Side-Chain Replacements in a Nanobody Against a DUF6878 Domain-Containing Protein

The target is a DUF6878 domain-containing protein from Sphingomonadaceae, and the binder is a nanobody, with both chains numbered sequentially from their first residue.

Target sequence: MSDTATAAPPAAGSAFDACKQAFFPILAAHGIARVTIGYNGEGDEGQVNDVAAFDDAGDQVDLPAVDCERHQLGFDGTIASDVTDLASALDSFATEALCALYMGWEDNAGSCGELEILTAPRTVTLTHNWRIETFDTTVSEL

Starting nanobody: DVQLQASGGGSVQAGGSLRLSCVASQNLDNFYTLGWYRQVPGSQRERVALIYAVNTNYAGSVEGRFTISRDNAKNSIYLQMNNLKPEDSAVYYCRAWDGRKYWGQGTQVTVSS

Backbone model:
């Protein structure tokens, strides 16, 4: 069932909610307390660079090689779904969040930031930085 | 590889309209964003319009006058340009992005006073 009550076009938030419902149980089942996903607009390409995982002691661990549902907002406003490995699902999740919140972030060498996933509270926070003469930081929760 | 073919440019008087088309060699669903950029000689290429799923983003200078749209069945995106001004004269490029940028060949738009 759609998360929207008004039959408005699906927002990126509906796809994000589906993704979170998919990956949070996996993260919990594998003892992963925190995930960070860094991104940087470099050269002519933007990249979601490194996905890093940490256990409840704060030690960095490898992401498990397991499958995860991936959900993406389609061009027709519907949610397209498939299954991929967890790392790829998290990478796609971050990329979709950037496109939804900061469309064009990949242009120039003008943006960098980090998406932080906390398993226990089930929160996702995006800290986004534009390159300017001064630093103007915007923080968003997905 | 990904190929983009832009067309529909031409000469028009100020106040006129043009519609640009861009055909991709792949399904548009393979890309996160699609869009139109423009460039005048000696200047940097500037973003005109982007589309991500059902969402669009426009440069302030064209908002309300230009509309980006897509037709997945034809692997095509369009730029409807209304109330054209001389400062809109440029080579227009379509771009697809899937983590890498892919550029079409330009199509010239010339708006005379």
């Amino acid at each position: 069932m759609s998360d929207t009550a008004t039959a408005a076009p699906p927002a990126a938030g509906s796809a994000f909610d589906a993704c979170k419902q998919a990956f949070f149980p996996i993260l919990a089942a594998h003892g992963i307390a925190r995930v960070t996903i860094g991104y940087n607009g470099e050269g002519d390409e933007g990249q979601v660079n490194d996905v890093a995982a940490f256990d409840d002691a704060g030690d960095q661990v490898d992401l498990p090689a397991v499958d995860c549902e991936r959900h993406q907002l389609g061009f027709d406003g519907t949610i397209a779904s498939d299954v991929t490995d967890l790392a790829s699902a998290l990478d796609s999740f971050a990329t979709e969040a950037l496109c939804a919140l900061y469309m064009g972030w990949e242009d120039n060498a003008g943006s960098c930031g980090e998406l932080e996933i906390l398993t226990a509270p089930r929160t996702v926070t995006l800290t986004h930085n534009w390159r300017i003469e001064t630093f103007d930081t915007t923080v968003s929760e997905l | 590889d990904v190929q983009l073919q832009a067309s529909g440019g031409g000469s028009v008087q100020a106040g006129g309209s043009l519609r640009l088309s861009c055909v991709a060699s792949q399904n548009l669903d393979n890309f996160y964003t699609l869009g139109w950029y423009r460039q005048v000689p000696g200047s940097q290429r500037e973003r005109v319009a982007l589309i991500y799923a059902v969402n669009t983003n426009y440069a302030g200078s064209v908002e309300g006058r230009f509309t980006i749209s897509r037709d997945n069945a034809k692997n095509s995106i369009y730029l409807q340009m209304n109330n054209l001004k001389p400062e809109d004269s440029a080579v227009y490029y379509c771009r697809a992005w899937d983590g890498r940028k892919y550029w079409g060949q330009g199509t010239q738009v010339t708006v005379s006073s």

Every structure and every effect described here was computed by a model that predicts complexes and judges their interfaces; none was measured in a laboratory.

Round 1. The working design was the starting nanobody, and the double replacement was p.Trp97His/p.Gly99Lys, both in CDR3. Trp97 had packed against target residues Thr95, Trp105 and Glu106, while Gly99 had only brushed Gly46. The pair was predicted to destabilize the complex, so the working design stayed as it was. The model did not place either new side chain reliably, so the contacts cannot explain the result. Losing the broad, nonpolar surface of tryptophan may have contributed, but the two changes were not separated.

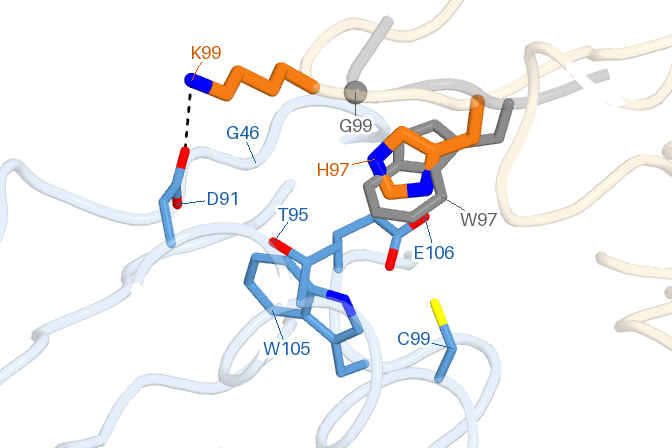
Close-up of p.Trp97His/p.Gly99Lys, with the old side chains in gray, the new ones in orange and target residues, including Thr95, Trp105 and Glu106, in blue. Here and below, any dashes link polar atoms that lie close in one sampled model; some don't hold up in repeat predictions, and the text doesn't count them.

Round 2. The next replacement was p.Asp29Arg in CDR1, which reversed the charge of a side chain that had made only marginal contact with target Phe75. It was predicted to be tolerated, with no real change in rank, and was not carried forward. Arg29 now packed on Phe75. The added contact perhaps counted for little because it involved a single target residue.

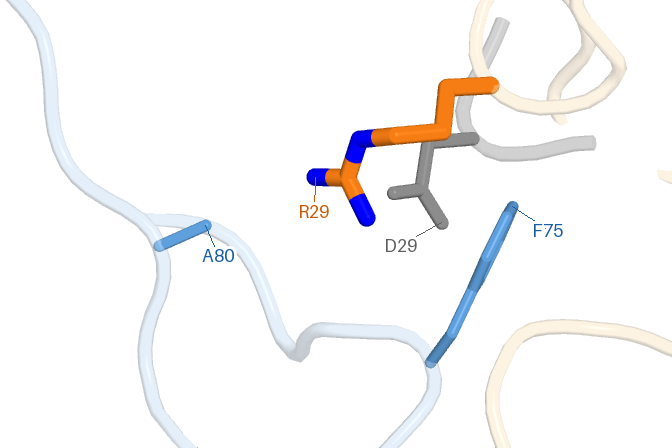
Close-up of p.Asp29Arg, drawn with target residues Phe75 and Ala80.

Round 3. Two replacements were made together in the working design: p.Leu28Trp in CDR1 and p.Arg100His in CDR3. Leu28 had lightly touched target Phe75, and Arg100 had held no lasting contact with the target. The predicted effect was neutral, and the working design was kept. Trp28 found no lasting partner on the target, and His100 only grazed Glu45. With so little contact before or after, a small effect is unsurprising.

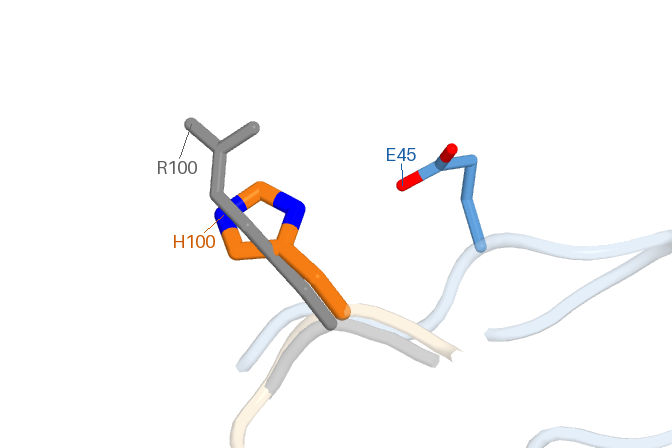
Close-up of p.Arg100His, drawn with target residue Glu45.

Round 4. The double replacement p.Asn55Ile/p.Gly99Lys joined a change in CDR2 to one in CDR3. Asn55 had made slight contact with target Leu73 and Met103, and Gly99 had touched Gly46 just as lightly. This version ranked higher and became the new working design, carrying both Ile55 and Lys99. Ile55 packed on Pro9, Ala100 and Met103. Lys99 formed a salt bridge with Asp91 and packed on Thr95. Elsewhere, binder Thr33 gained packing on Met103 and Val54 on Gly77. A nonpolar side chain facing nonpolar residues and a positive charge facing a negative one are both sensible matches, but the round does not show how much each contributed.

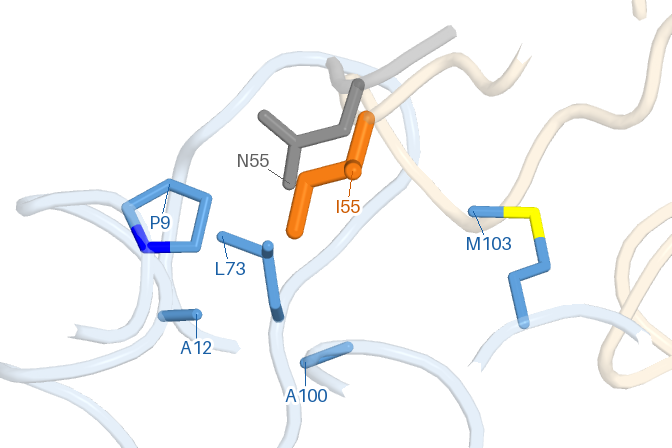
Close-up of p.Asn55Ile, drawn with target residues Pro9, Ala12, Leu73, Ala100 and Met103.

Round 5. In CDR2, p.Leu50Ile/p.Tyr52Lys was introduced into the working design. Leu50 had packed on target Met103. Tyr52 had hydrogen-bonded to Glu96 and packed on Glu96, Cys99, Ala100 and Met103. The predicted effect was strongly negative, and the pair was dropped. Ile50 still packed on Met103, while Lys52 made a salt bridge with Glu96 but kept packing only on Cys99. Binder Tyr32 and Thr33 also lost contacts, with Cys99 and Met103 respectively. The new charge pairing probably could not repay the lost aromatic packing, though the isoleucine may share the blame.

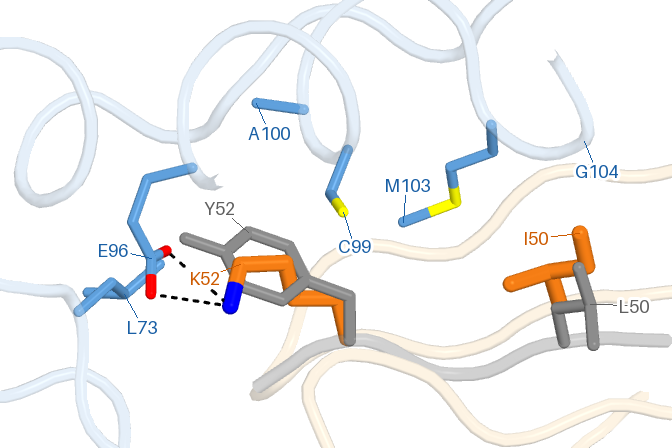
Close-up of p.Leu50Ile/p.Tyr52Lys, drawn with target residues including Glu96, Cys99, Ala100 and Met103.

Round 6. The replacement p.Asp29Arg was made again, this time in the working design with Ile55 and Lys99. Asp29 still made only fleeting contact with target Phe75. Predicted affinity neither rose nor fell appreciably, and Asp29 was retained. Arg29 packed on Phe75, binder Leu28 did the same, and the side chain of binder Arg70 hydrogen-bonded to the backbone of Phe75. All these gains gathered on one target residue, which may be why they did not shift the ranking.

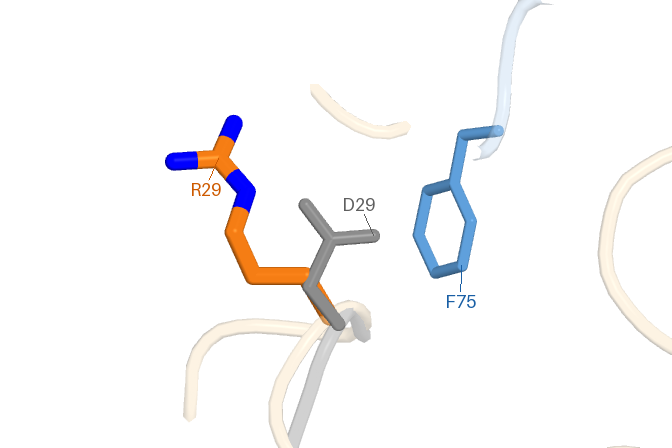
Close-up of p.Asp29Arg in the working design, drawn with target residue Phe75.

Round 7. The replacement p.Ile51Thr put a smaller, more polar side chain in CDR2, where Ile51 had only skimmed target Met103. It was predicted to be tolerated, and the working design did not change. Thr51 touched Met103 just as lightly. Around it, binder Ala53 gained packing on Gly74 and the backbone of Val54 hydrogen-bonded to the backbone of Gly74, while Tyr32, Thr33 and Val54 each lost a contact. These gains and losses may have roughly balanced.

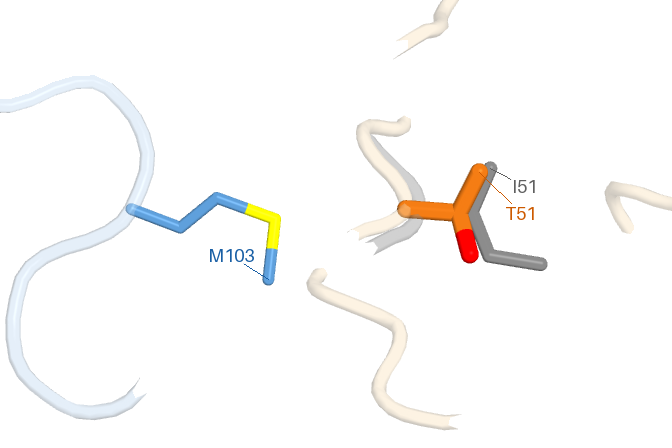
Close-up of p.Ile51Thr, drawn with target residue Met103.

Round 8. Two CDR2 side chains were changed in the working design by p.Tyr52Leu/p.Ile55Ala. Tyr52 had hydrogen-bonded to target Glu96 and packed on Glu96, Cys99, Ala100 and Met103; Ile55 had packed on Pro9, Ala100 and Met103. Predicted affinity fell sharply, and neither change was kept. Leu52 packed only on Cys99 and Met103, and Ala55 barely reached Met103. Several neighbors shifted, with some contacts gained and others lost. Less nonpolar and aromatic surface against the target is a likely cause, but it cannot be divided between the two positions.

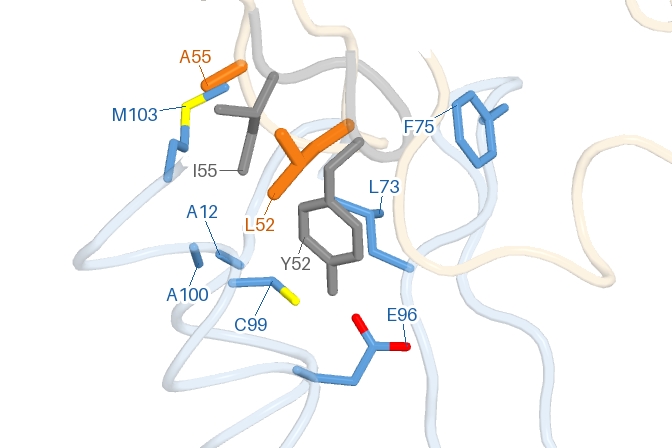
Close-up of p.Tyr52Leu/p.Ile55Ala, drawn with target residues including Glu96, Cys99, Ala100 and Met103.

Round 9. The replacement p.Val54Ala trimmed a CDR2 side chain that had packed on target Asp76 and Gly77. The complex ranked level with the working design, which was kept. Ala54 lost that packing, but its backbone hydrogen-bonded to the backbone of Gly74; binder Thr33 also lost its packing on Met103. The new backbone bond may have offset the smaller side chain.

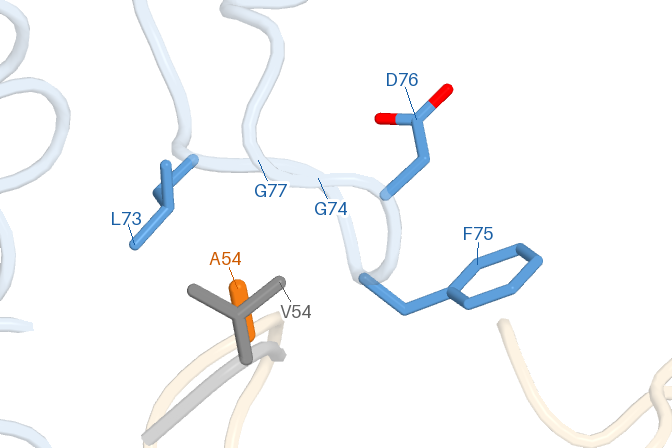
Close-up of p.Val54Ala, drawn with target residues Leu73, Gly74, Phe75, Asp76 and Gly77.

Round 10. The replacement p.Tyr52Phe removed only a hydroxyl group from the CDR2 residue that hydrogen-bonded to target Glu96 and packed on Glu96, Cys99, Ala100 and Met103. It was predicted to be advantageous, and Phe52 joined Ile55 and Lys99 in the working design. The hydrogen bond disappeared, but packing on all four target residues remained. A likely reading is that keeping a polar hydroxyl in this largely nonpolar contact cost more than its hydrogen bond returned.

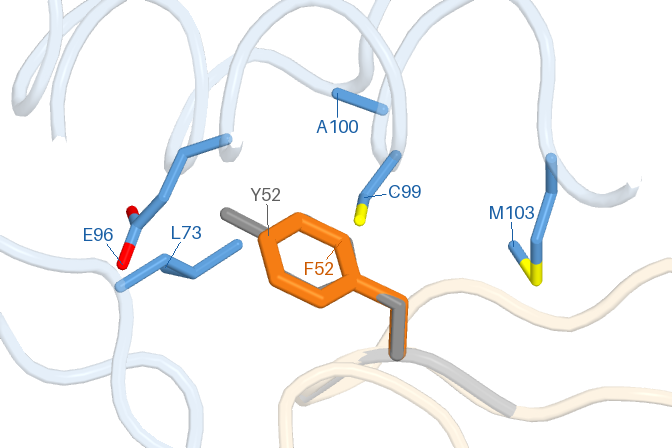
Close-up of p.Tyr52Phe, drawn with target residues Leu73, Glu96, Cys99, Ala100 and Met103.

Round 11. In CDR3, p.Arg95Trp exchanged a positive charge for a large aromatic ring. Arg95 had formed salt bridges with target Glu106 and Asp107. The predicted effect was negligible, so Arg95 stayed. Trp95 packed on Glu106, but both of the arginine's salt bridges were gone, as was the one between binder Lys101 and Asp107. The aromatic packing may have compensated for the lost charge pairing.

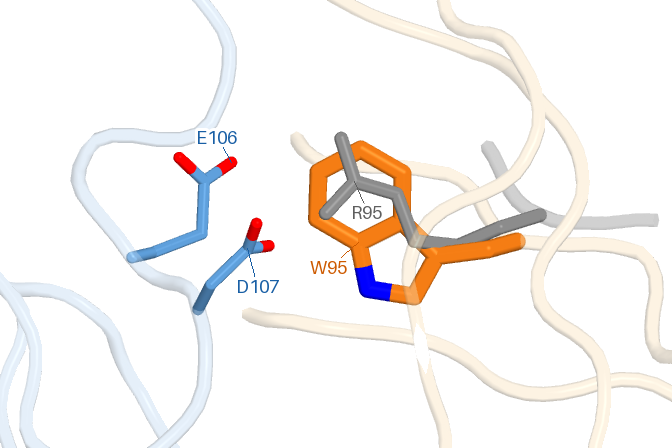
Close-up of p.Arg95Trp, drawn with target residues Glu106 and Asp107.

Round 12. The double replacement p.Tyr32His/p.Phe52Trp altered aromatic residues in CDR1 and CDR2. Tyr32 had packed on target Thr95, Glu96 and Cys99, and Phe52 on Glu96, Cys99, Ala100 and Met103. Together they were predicted to be severely damaging, and the working design was left alone. His32 packed on Thr95 and hydrogen-bonded to Glu96. Trp52 kept all the phenylalanine's contacts and added Ala12 and Leu73. Elsewhere, binder Arg47 lost its salt bridge with Asp107. The larger tryptophan may have crowded the site, but the histidine could also be responsible.

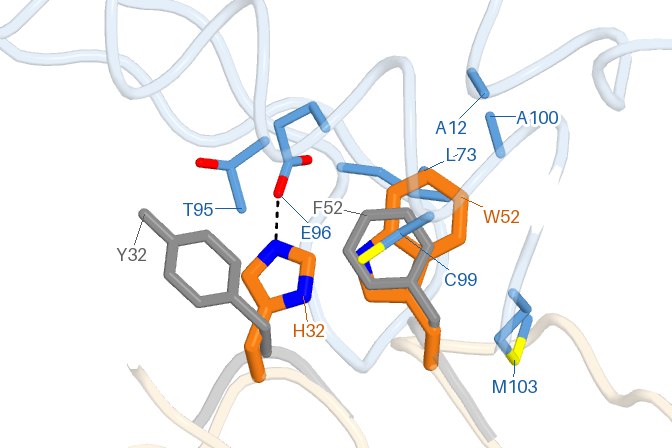
Close-up of p.Tyr32His/p.Phe52Trp, drawn with target residues including Thr95, Glu96, Cys99, Ala100 and Met103.

Round 13. The replacement p.Leu50Phe enlarged a CDR2 side chain that packed on target Met103. It ranked far lower than the working design and was rejected. Phe50 still packed on Met103, but binder Tyr32 lost Cys99, and Thr33 and Phe52 both lost Met103. The bulkier ring probably displaced its neighbors.

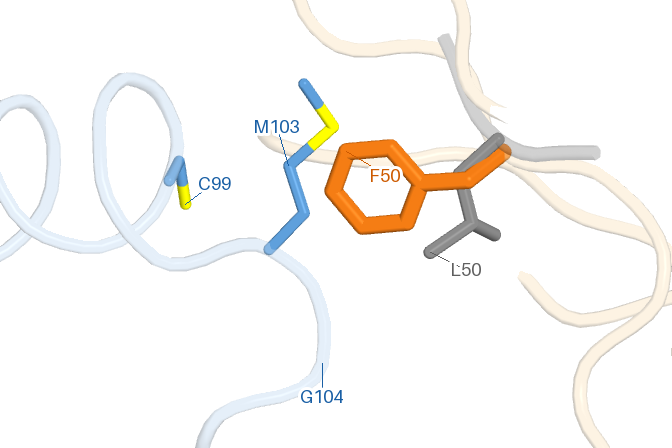
Close-up of p.Leu50Phe, drawn with target residues Cys99, Met103 and Gly104.

Round 14. The double replacement p.Val54Tyr/p.Lys99Ser changed CDR2 and CDR3. Val54 had packed on target Asp76 and Gly77; Lys99 had formed a salt bridge with Asp91 and packed on Thr95. The pair was predicted to be damaging, so Val54 and Lys99 remained. Tyr54 packed on Ala11, Leu73, Phe75 and Gly77, and its side chain hydrogen-bonded to the backbone of Ala11. Ser99 merely touched Gly46, and binder Arg47 lost its salt bridge with Asp107. Lost charge pairing may explain the drop, although the effect of Tyr54 was not isolated.

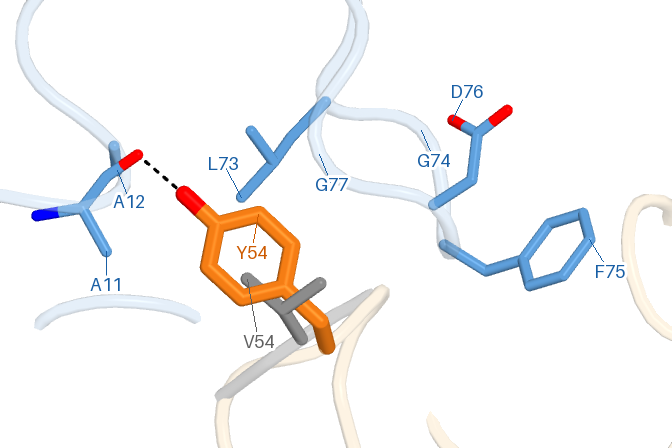
Close-up of p.Val54Tyr, drawn with target residues including Ala11, Leu73, Phe75 and Gly77.

Round 15. The replacement p.Lys101Tyr exchanged a charged CDR3 side chain for an aromatic one. Lys101 had made salt bridges with target Asp44 and Asp107, packed on Asp44 and Glu106, and hydrogen-bonded to the backbone of Gly43. The change was predicted to stabilize the complex by a large margin, and Tyr101 entered the working design. It packed on Glu45, Gly46 and Glu106, and its side chain hydrogen-bonded to Glu106 and to the backbone of Gly46. Binder Arg45 gained a salt bridge with Asp44, although Arg95 lost the one with Asp107. Tyrosine's mix of aromatic surface and polar hydroxyl plausibly suited this site better than charge alone.

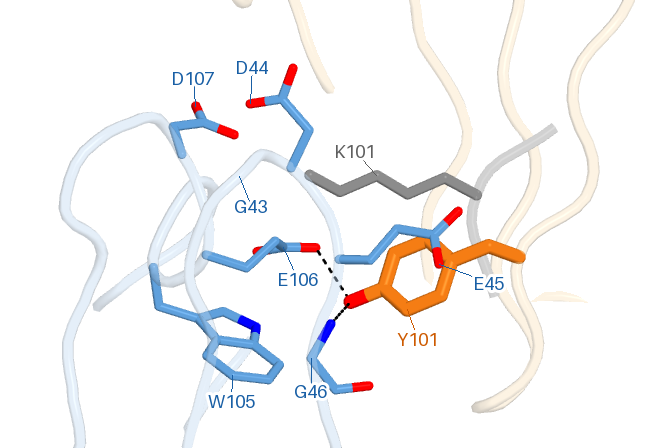
Close-up of p.Lys101Tyr, drawn with target residues including Asp44, Glu45, Gly46, Glu106 and Asp107.

Round 16. The replacement p.Ile51Val shortened a CDR2 side chain that made minimal contact with target Met103. Its predicted effect was neither positive nor negative, and Ile51 was kept. Val51 touched Met103 just as lightly. Binder Ala53 gained packing on Gly74, while Val54 lost its packing on Phe75 and Asp76. A small nonpolar change with so little direct contact would be expected to matter little.

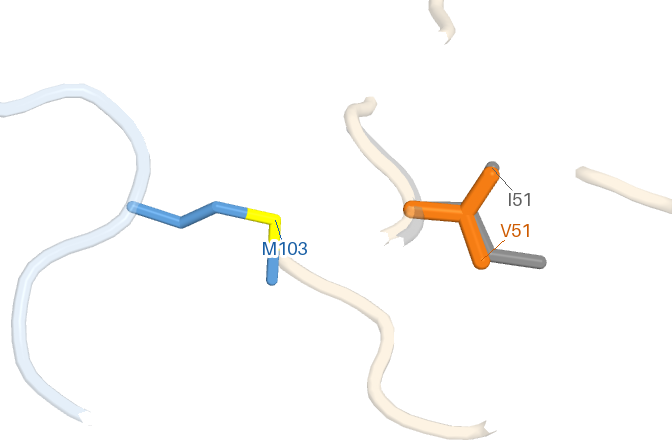
Close-up of p.Ile51Val, drawn with target residue Met103.

Round 17. The replacement p.Leu50Tyr placed a larger, more polar side chain at the CDR2 position that packed on target Met103. It was predicted to destabilize the complex strongly, and Leu50 stayed. Tyr50 kept Met103 and its side chain hydrogen-bonded to the backbone of Cys99. However, binder Thr33 lost Met103, and Tyr37 lost both its packing on Asp107 and its hydrogen bond to it. The larger side chain probably disturbed contacts worth more than the one it added.

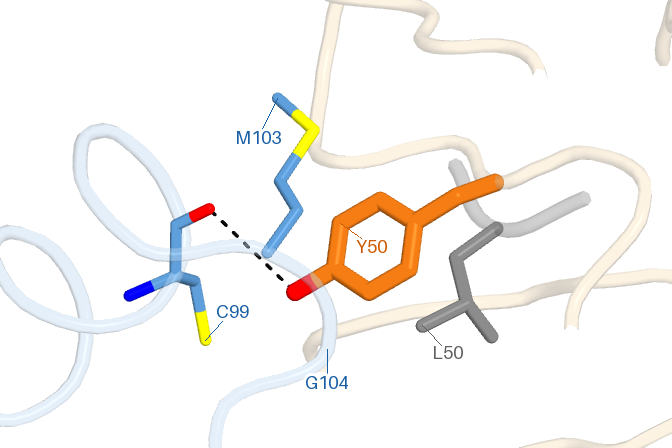
Close-up of p.Leu50Tyr, drawn with target residues Cys99, Met103 and Gly104.

The best design overall was therefore the one from Round 15, carrying p.Tyr52Phe/p.Asn55Ile/p.Gly99Lys/p.Lys101Tyr. It ranked far higher than the starting nanobody, and its predicted interface was confident.

Final nanobody: DVQLQASGGGSVQAGGSLRLSCVASQNLDNFYTLGWYRQVPGSQRERVALIFAVITNYAGSVEGRFTISRDNAKNSIYLQMNNLKPEDSAVYYCRAWDKRYYWGQGTQVTVSS

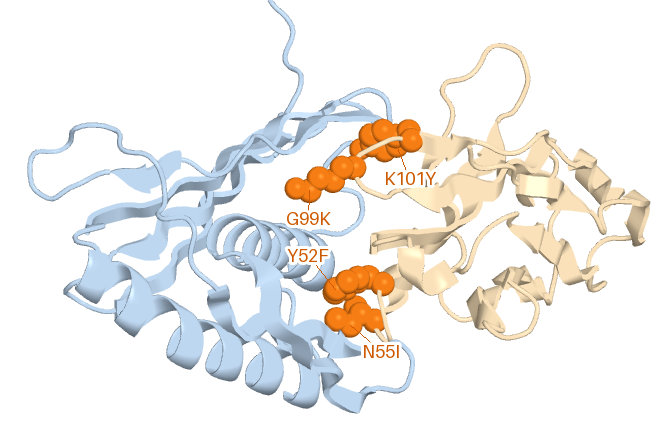
The whole final complex, with the target in pale blue, the binder in pale orange and the side chains that differ from the start, at positions 52, 55, 99 and 101, as orange spheres.

What this target wants from a binder

The predictions favored a nonpolar center with polar and charged contacts around it. At the center, binder position 52 faced target Glu96, Cys99, Ala100 and Met103 and did best with phenylalanine. Lysine, leucine and tryptophan there all came with large predicted losses, though always beside a second change. Position 50, against Met103, favored leucine: phenylalanine and tyrosine each failed alone, and isoleucine was tried only beside Lys52.

Isoleucine at position 55, near Pro9, Ala100 and Met103, and lysine at position 99, near Asp91, arrived together in an improved design. Both are reasonable choices whose separate values remain unknown. The clearest single gain at the edge was tyrosine at position 101, where aromatic packing and hydrogen bonds near Gly46 and Glu106 outdid lysine's salt bridges.

Positions 28, 29, 51 and 100 tolerated the changes tried, as did position 54 when cut to alanine and position 95 when changed to tryptophan. They offer room for variation, but little sign of easy gains.

The predictions advise against enlarging position 50, or giving up aromatic packing at position 52 for a salt bridge. They also caution against judging a replacement by its new contacts alone, since several that gained contacts still ranked lower.